Q: The target is an ABM domain-containing protein, with this sequence: MSEKIIVFVRLDSKNGRNSELYELAKKLIEPINSELGCIHYELGCNKDGTVFEVITFTDENSHKVHMDSKHVQNFLAEIKDLDVEIEIEKFKACT

The starting nanobody, numbered sequentially along its chain, is: QVQLVESGGGVVQAGGSLRLSCAASGSFFSIIQMAWYRQAPGNVRRLVAAISAGGSNTNYEDSVRGRFTISRDNAENTVSLQMNSLKPEDTAIYYCNVFVFREETGIMRNSWGQGTQVTVSS

Structure prediction before any mutation:
């Protein structure tokens, strides 16, 4: 039995195009929330325009399916000229 | 640090074929996506084809669909682009691009190859 996985994602355009990045990330809201293994998804940004995501998955396999999904793969292709650094941190339930 | 080595470019007559290859090397990364882009003179660089890490998702620019096939070799961390029925408008510099994840830092970023010239004569 796999434990829930909470993923925190920080995305930052190193060439100053965070507004464009955020607009592209908004396209992920509907398809991510439609993933069977997605429990919760939040997208936001801070005052500097840095983009943040918090995603809760049912298990580690659901996170892998998310990363290999068509909508995530299309997003990665769309942001390649935005010089995006993506920081990913995963959390498991503490026992 | 991912290093990309592209090969397979050259000059070919219209209607001909070429196969591009890109090998990714370096330490302690996992590949999330491999892709080919192209840039014709005076134009922006545009996606030609992309393939996911598992190989289950491919994406093609409309103008190459049915003529080009992207594939990857997991054992060699290599992505290839088979280009058939080449047209003069396919003339461009072709760039390999990979998105990688490094567990040590938790960072995901893409890297570009140096490019390989493809020239299709009429």
């Amino acid at each position: 039995m796999s434990e829930k996985i909470i993923v925190f994602v920080r995305l930052d355009s190193k060439n100053g195009r965070n507004s464009e990045l955020y607009e592209l990330a908004k396209k992920l809201i509907e398809p991510i929330n439609s993933e069977l293994g997605c429990i919760h998804y939040e997208l936001g940004c801070n005052k500097d325009g840095t983009v943040f995501e918090v995603i809760t998955f049912t298990d580690e396999n659901s996170h892998k399916v998310h990363m290999d999904s068509k909508h995530v793969q299309n997003f990665l292709a769309e942001i390649k000229d935005l010089d995006v650094e993506i920081e990913i941190e995963k959390f498991k339930a503490c026992t | 640090q991912v290093q990309l080595v592209e090969s397979g470019g050259g000059v070919v007559q219209a209607g001909g074929s070429l196969r591009l290859s890109c090998a990714a090397s370096g330490s302690f990364f996992s590949i999330i996506q491999m892709a080919w882009y192209r840039q014709a003179p005076g134009n922006v660089r545009r996606l030609v084809a992309a393939i996911s890490a598992g190989g289950s998702n491919t994406n093609y620019e409309d103008s190459v669909r049915g003529r080009f096939t992207i594939s990857r070799d997991n054992a060699e961390n290599t992505v290839s682009l088979q280009m058939n029925s080449l047209k003069p408008e396919d003339t461009a510099i072709y760039y390999c691009n990979v998105f990688v994840f490094r567990e040590e830092t938790g960072i995901m970023r893409n890297s570009w190859g140096q490019g390989t010239q493809v020239t299709v004569s009429s």

A: Every structure and binding outcome here comes from prediction, not measurement.

Q: Does S52N/N110I bring about stronger binding than that of the starting design?

A: No, predicted binding weakens sharply. In the starting design, binder Ser52 hydrogen-bonds to target Asp68 and rests against Gln73, while binder Asn110 bonds to the backbone of target Lys80. The variant cannot be placed reliably, so its contacts are unknown and neither mutation can be singled out. The starting design remains the parent, the best design so far.

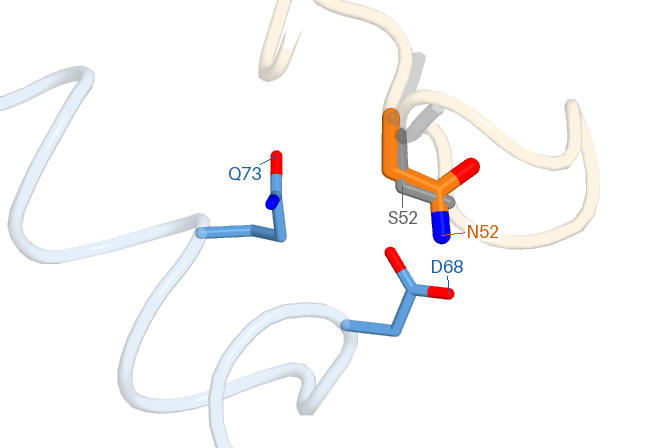
S52N is shown beside target Asp68 and Gln73, with the old side chain gray, the new one orange and target residues blue. These views use one predicted model apiece and draw its polar contacts as dashes; the description keeps to bonds found in a majority of the models.

Q: Does N57L/N110M weaken the interaction with the target?

A: Yes, the modelled interaction is far weaker. In the parent, Asn57 hydrogen-bonds to the backbone of target Asp68 and lies against Lys70. Both mutations replace a hydrogen-bonding amide with a hydrophobic side chain, which may explain the loss, but there is no dependable model of the new complex.

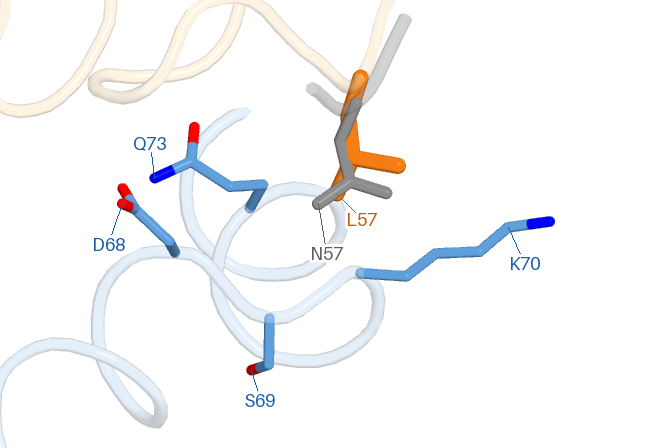
N57L is shown with target Asp68, Ser69, Lys70 and Gln73.

Q: What impact does G106R have on binding strength?

A: Predicted binding strength increases. Binder Gly106, in CDR3, forms a backbone-to-backbone hydrogen bond with Ile88 on a target strand. Arginine keeps that bond and adds packing against target Ile88 and Glu89, probably covering surface that glycine cannot reach. This variant becomes the parent.

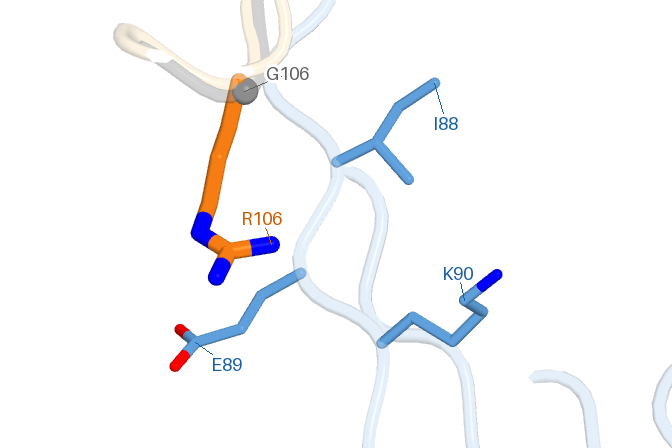
G106R is shown with target Ile88, Glu89 and Lys90.

Q: What is the net effect of adding T58I to this parent?

A: No net effect is predicted. Neither threonine nor isoleucine at this CDR2 position makes a lasting contact with the target, and the mutation is not kept.

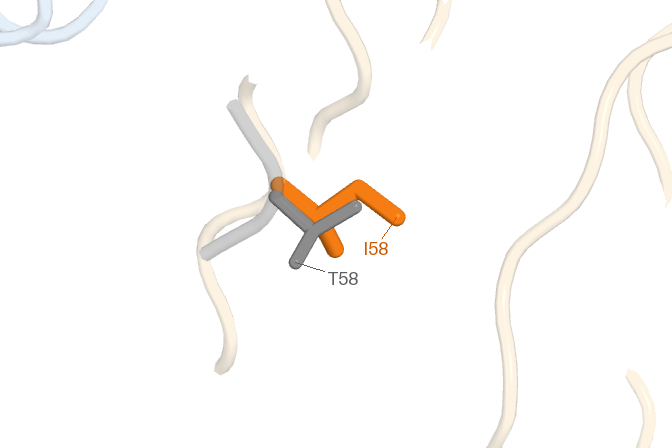
T58I is shown, with no target residue near enough to draw.

Q: Does N59G/I107T bind more strongly than the parent?

A: No, computed binding is much weaker. Binder Ile107 lies across target Glu85 and Glu87, whereas the smaller threonine reaches only Glu87. Glycine also removes the glancing contact of binder Asn59 with target Asn74. Reduced strand coverage or a looser CDR2 could be responsible, and both mutations are dropped.

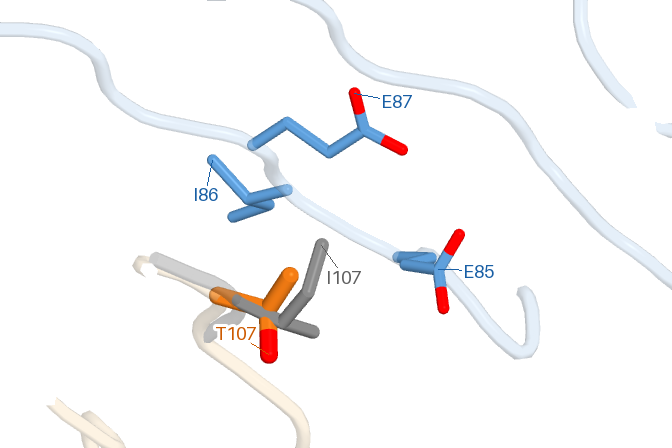
I107T is shown with target Glu85, Ile86 and Glu87.

Q: Does A35E/S52K weaken the interaction?

A: Yes, it is predicted to weaken it greatly. Binder Ala35 only grazes target Lys80, and binder Ser52 bonds to target Asp68. The new charges look complementary to those neighbors, yet no reliable bound arrangement emerges. The longer side chains may not fit, and the parent stands.

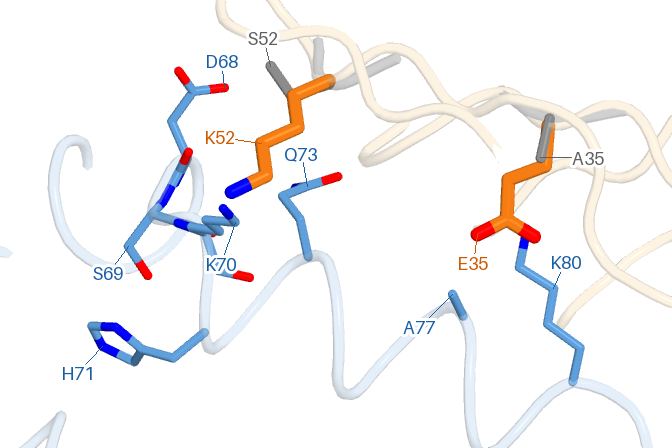
A35E/S52K is laid onto the parent's pose, near target residues including Asp68, Gln73 and Lys80.

Q: How does G54S/R106N affect binding strength?

A: Modelled binding strength is about the same. Binder Ser54 keeps glycine's backbone hydrogen bond to target Asp68 and adds one from its side chain. Binder Asn106 keeps the backbone pairing with target Ile88 but loses arginine's packing against Ile88 and Glu89. A gain and a loss may cancel, and neither mutation is carried forward.

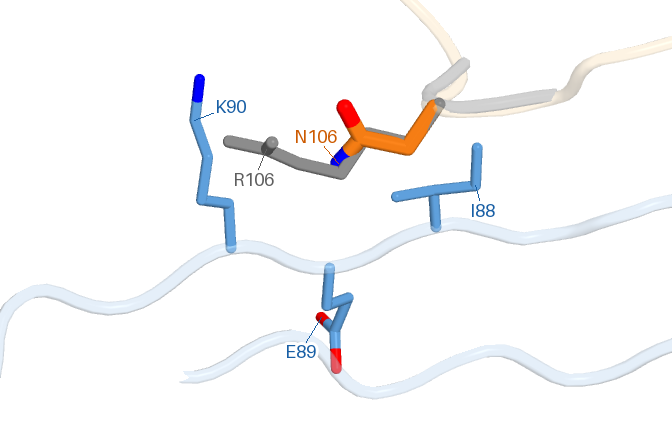
R106N is shown with target Ile88, Glu89 and Lys90.

Q: What is the net effect when the parent takes M108Y?

A: A large net loss in predicted binding. Binder Met108 nestles among the hydrophobic target residues Met67, Leu76, Ile86 and Ile88. Tyrosine preserves the backbone bond to Ile86 but packs only against Ile88. Binder Phe101 also loses target Ile88, although binder Leu47 gains target Ala77. Flexible methionine seems to suit this patch better than a rigid ring, and it stays.

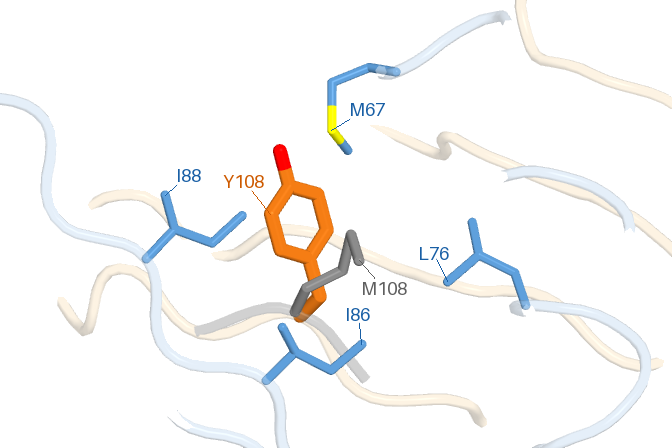
M108Y is shown with target Met67, Leu76, Ile86 and Ile88.

Q: Does N57G/N97R give stronger binding?

A: No, binding is expected to fall steeply. Binder Gly57 loses asparagine's contacts with target Asp68 and Lys70, while binder position 97 trades a hydrogen bond to target Lys80 for one to the Leu76 backbone. Binder Gln33, Arg45 and Ser56 also lose polar links to target Lys80, Asp81 and Asp68, respectively. Either mutation could cause this wider disruption, and neither is kept.

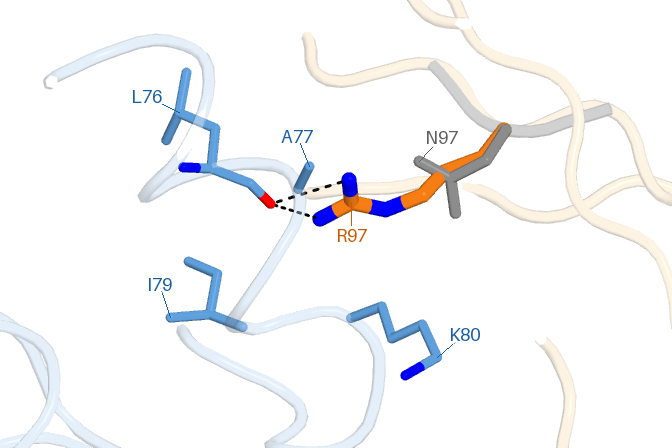
N97R is shown with target Leu76, Ala77, Ile79 and Lys80.

Q: Does A53G/F99G loosen the interaction?

A: Yes, the predicted interaction weakens, so the parent stays. Binder Phe99 presses against target Leu76, Ile79, Lys80 and Ile86, and glycine holds none of them. Binder Met108 and Arg109 lose contacts too, despite new packing elsewhere against target Ala77. Binder position 53 only skims the target either way, making the missing ring the likelier cause.

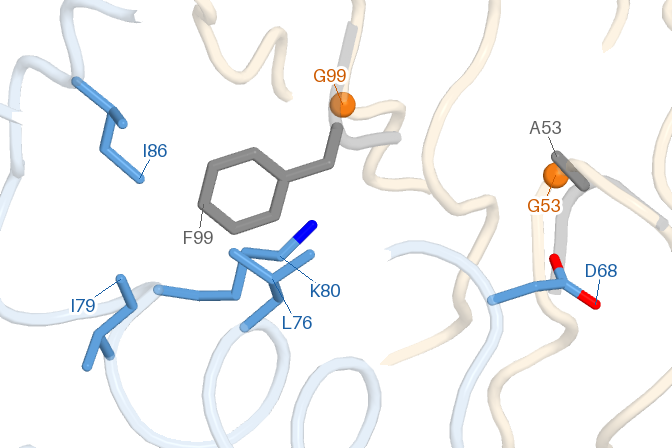
A53G/F99G is shown with target Asp68, Leu76, Ile79, Lys80 and Ile86.

Q: What does S56N/N57T do to binding strength?

A: Computed binding strength increases. Binder Thr57 retains the bond to the target Asp68 backbone and the contact with Lys70, and now also meets Gln73. The backbone of binder Thr58 gains a hydrogen bond to target Lys70. These gains apparently outweigh the lost bond from binder position 56 to target Asp68, along with binder Met108's contact with target Met67 and binder Arg109's salt bridge to target Glu85. Both mutations enter the parent.

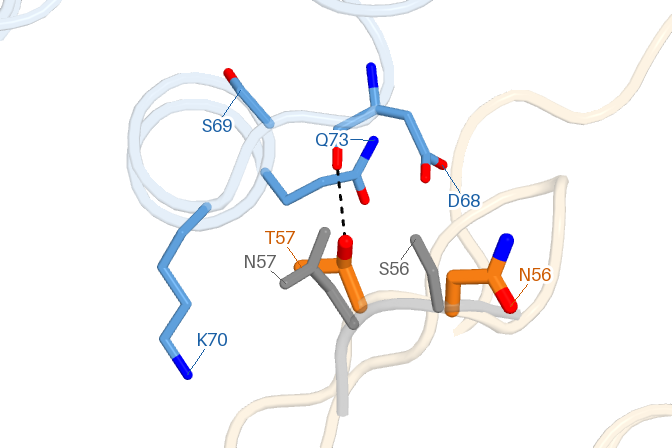
S56N/N57T is shown with target Asp68, Ser69, Lys70 and Gln73.

Q: What is the net result of F99S?

A: A net loss in modelled binding. Serine hydrogen-bonds to target Lys80 but gives up the ring's packing against Leu76, Ile79, Lys80 and Ile86. Binder Arg109 loses contacts with target Asp83 and Glu85, and binder Asn110 its bond to target Lys80. A small polar group seems a poor substitute for hydrophobic bulk here, and it is not kept.

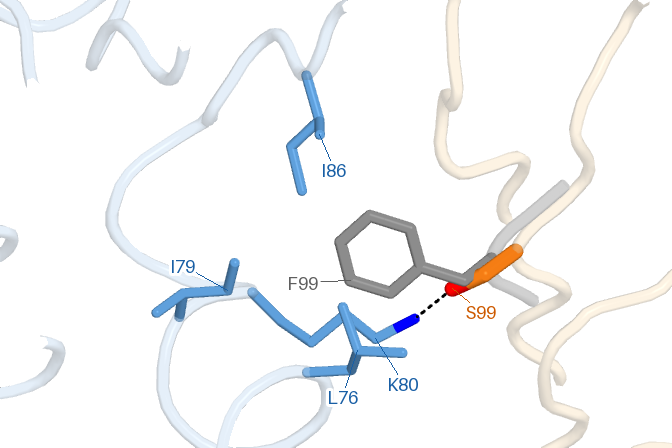
F99S is shown with target Leu76, Ile79, Lys80 and Ile86.

Q: Does S52R/M108L improve on the parent's binding?

A: No, predicted binding is far weaker. The mutations replace both the serine that bonds to target Asp68 and the methionine that sits against target Leu76, Ile86 and Ile88. Arginine may crowd serine's site, but without a trustworthy pose the cause remains open. The parent is unchanged.

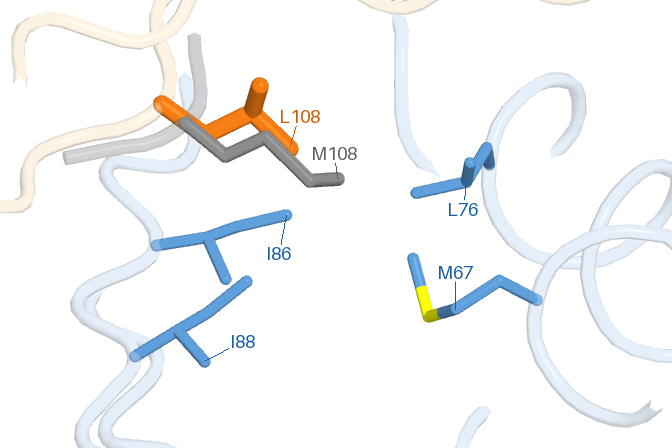
M108L is shown with target Met67, Leu76, Ile86 and Ile88.

Q: Does A53G/F99W weaken the interaction?

A: No, the modelled interaction tightens greatly, and this variant becomes the parent. Binder Trp99 still packs against target Leu76, Ile79 and Ile86, though not Lys80, and its ring NH can supply the new hydrogen bond to the Leu76 backbone. Binder Gln33, Gly54 and Arg109 gain contacts with target Leu76, Asp68 and Glu85, respectively. Binder Gln33 and Asn97 lose bonds to target Lys80, and binder Thr57 leaves target Gln73.

Binder Gly53, like alanine, only brushes target Asp68. Because A53G also appears in the weaker F99G variant, tryptophan is the likelier contributor, but no variant tests it alone.

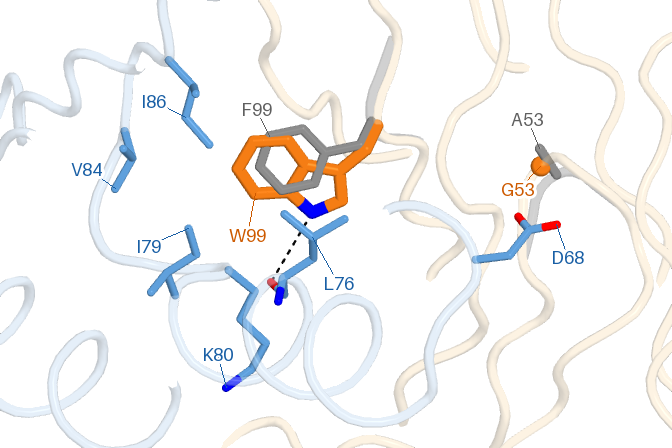
A53G/F99W is shown with target residues including Asp68, Leu76, Ile79 and Ile86.

Q: What is the impact of S52P/M108L on binding strength?

A: Predicted binding strength decreases. Binder Pro52 stays against target Asp68 and Gln73 but has no hydroxyl to bond with Asp68, and binder Thr57 loses its bond there too. Binder Leu108 keeps target Ile86 and Ile88 but misses Met67 and Leu76, both of which methionine reaches in this parent. Either mutation could matter, and both are dropped.

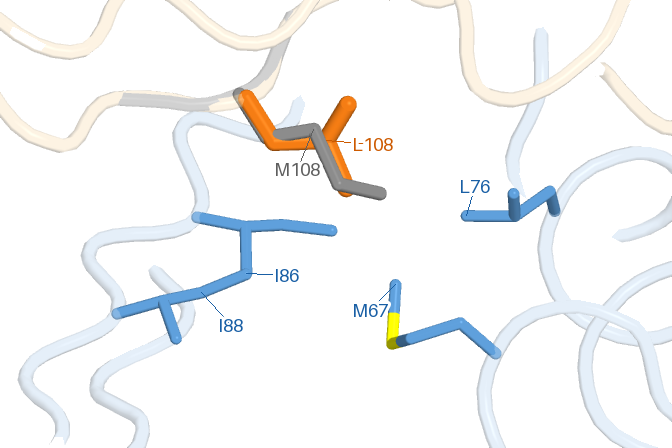
M108L is shown beside target Met67, Leu76, Ile86 and Ile88.

Q: What net change comes with T58K?

A: Essentially none is predicted. Threonine and lysine alike make only marginal contact with target Lys70, which fits the earlier indifference to isoleucine. The parent keeps Thr58.

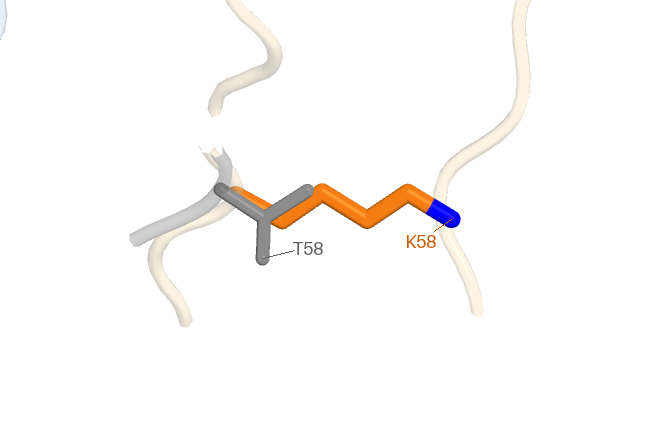
T58K is shown, with no target residue close enough to include.

Q: Does Q33W/S52N bring about stronger binding?

A: No, computed binding drops sharply. Binder Gln33, in CDR1, hydrogen-bonds to both the side chain and backbone of target Gln73. Tryptophan lies against target Gln73, Leu76 and Ala77 without those bonds, and binder Asn52 hardly reaches target Asp68 or Gln73. Binder Ile32, Gly54 and Thr57 lose their hydrogen bonds as well, suggesting that the pair disturbs the whole polar network. Neither is kept.

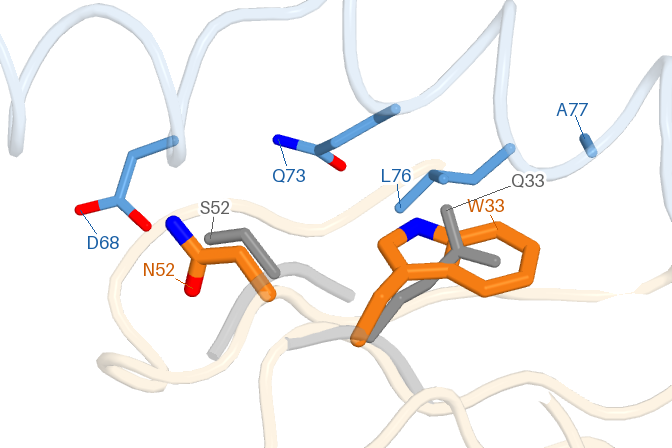
Q33W/S52N is shown with target Asp68, Gln73, Leu76 and Ala77.

Q: Does G53Y weaken the interaction?

A: Yes, the predicted interaction weakens, so the parent keeps Gly53. The contacts do not explain this, since both residues merely graze target Asp68.

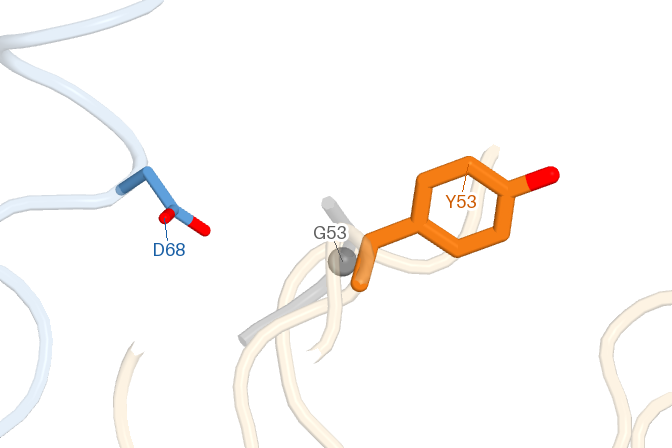
G53Y is shown with target Asp68.

Q: How does S52L change binding strength?

A: Modelled binding strength decreases greatly. Leucine still touches target Asp68 and Gln73 but cannot make serine's hydrogen bond to Asp68. Bonds from binder Ile32, Gly54 and Trp99 to target Gln73, Asp68 and Leu76, respectively, also disappear. This single mutation suggests that serine's small size and hydroxyl help seat the surrounding loops.

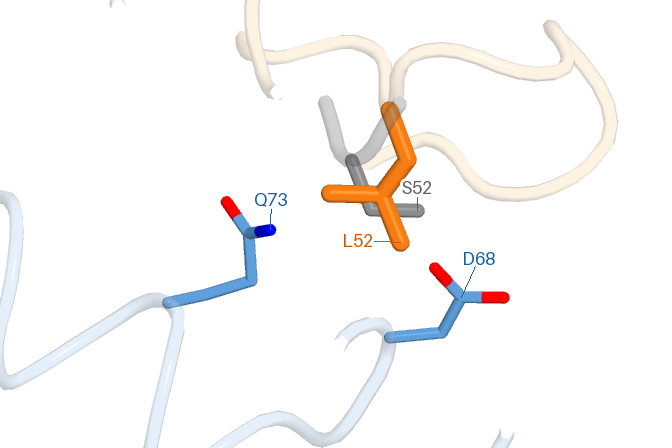
S52L is shown with target Asp68 and Gln73.

Q: Which design is best overall?

A: The A53G/S56N/N57T/F99W/G106R variant, which has a confidently modelled interface and is predicted to bind far better than the start. Its sequence is: QVQLVESGGGVVQAGGSLRLSCAASGSFFSIIQMAWYRQAPGNVRRLVAAISGGGNTTNYEDSVRGRFTISRDNAENTVSLQMNSLKPEDTAIYYCNVWVFREETRIMRNSWGQGTQVTVSS

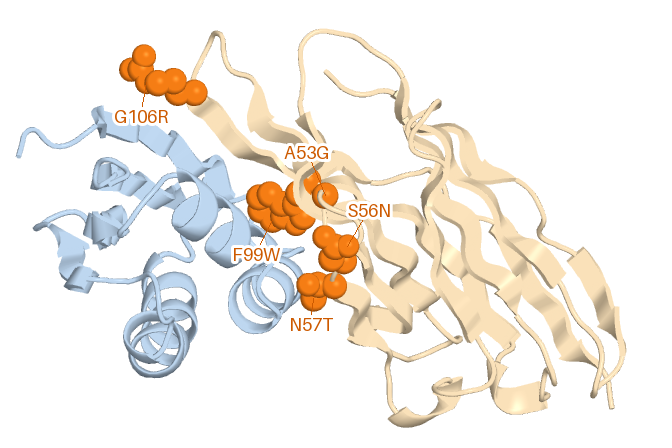
The whole final complex is shown with the target pale blue, the binder pale orange and side chains that differ from the start as orange spheres.

Q: What does this target want from a binder?

A: The predictions favor a CDR3 that covers the hydrophobic patch between the target's helix and strand. Binder position 99 suits a large aromatic against target Leu76, Ile79 and Ile86, with tryptophan adding a hydrogen bond, and position 108 suits flexible methionine. Binder Arg106 and Met108 pair with the strand's backbone, and the arginine adds packing against target Glu89. Binder Ile107 spans target Glu85 and Glu87, while binder Arg109 forms salt bridges with target Asp83 and Glu85.

Around target Asp68 and Gln73, they favor compact or hydrogen-bonding binder residues: Ser52 most clearly, together with Gln33, Gly53 and Thr57. Binder Tyr37, Asn110 and Trp112 surround target Lys80, though their individual contributions are untested, and binder position 58 tolerates both replacements tried.

They disfavor replacing the binder's Ser52, shrinking position 99, or putting tyrosine at 53 or 108. Paired mutations that trade hydrogen-bonding side chains for hydrophobic bulk also fare poorly in the predictions.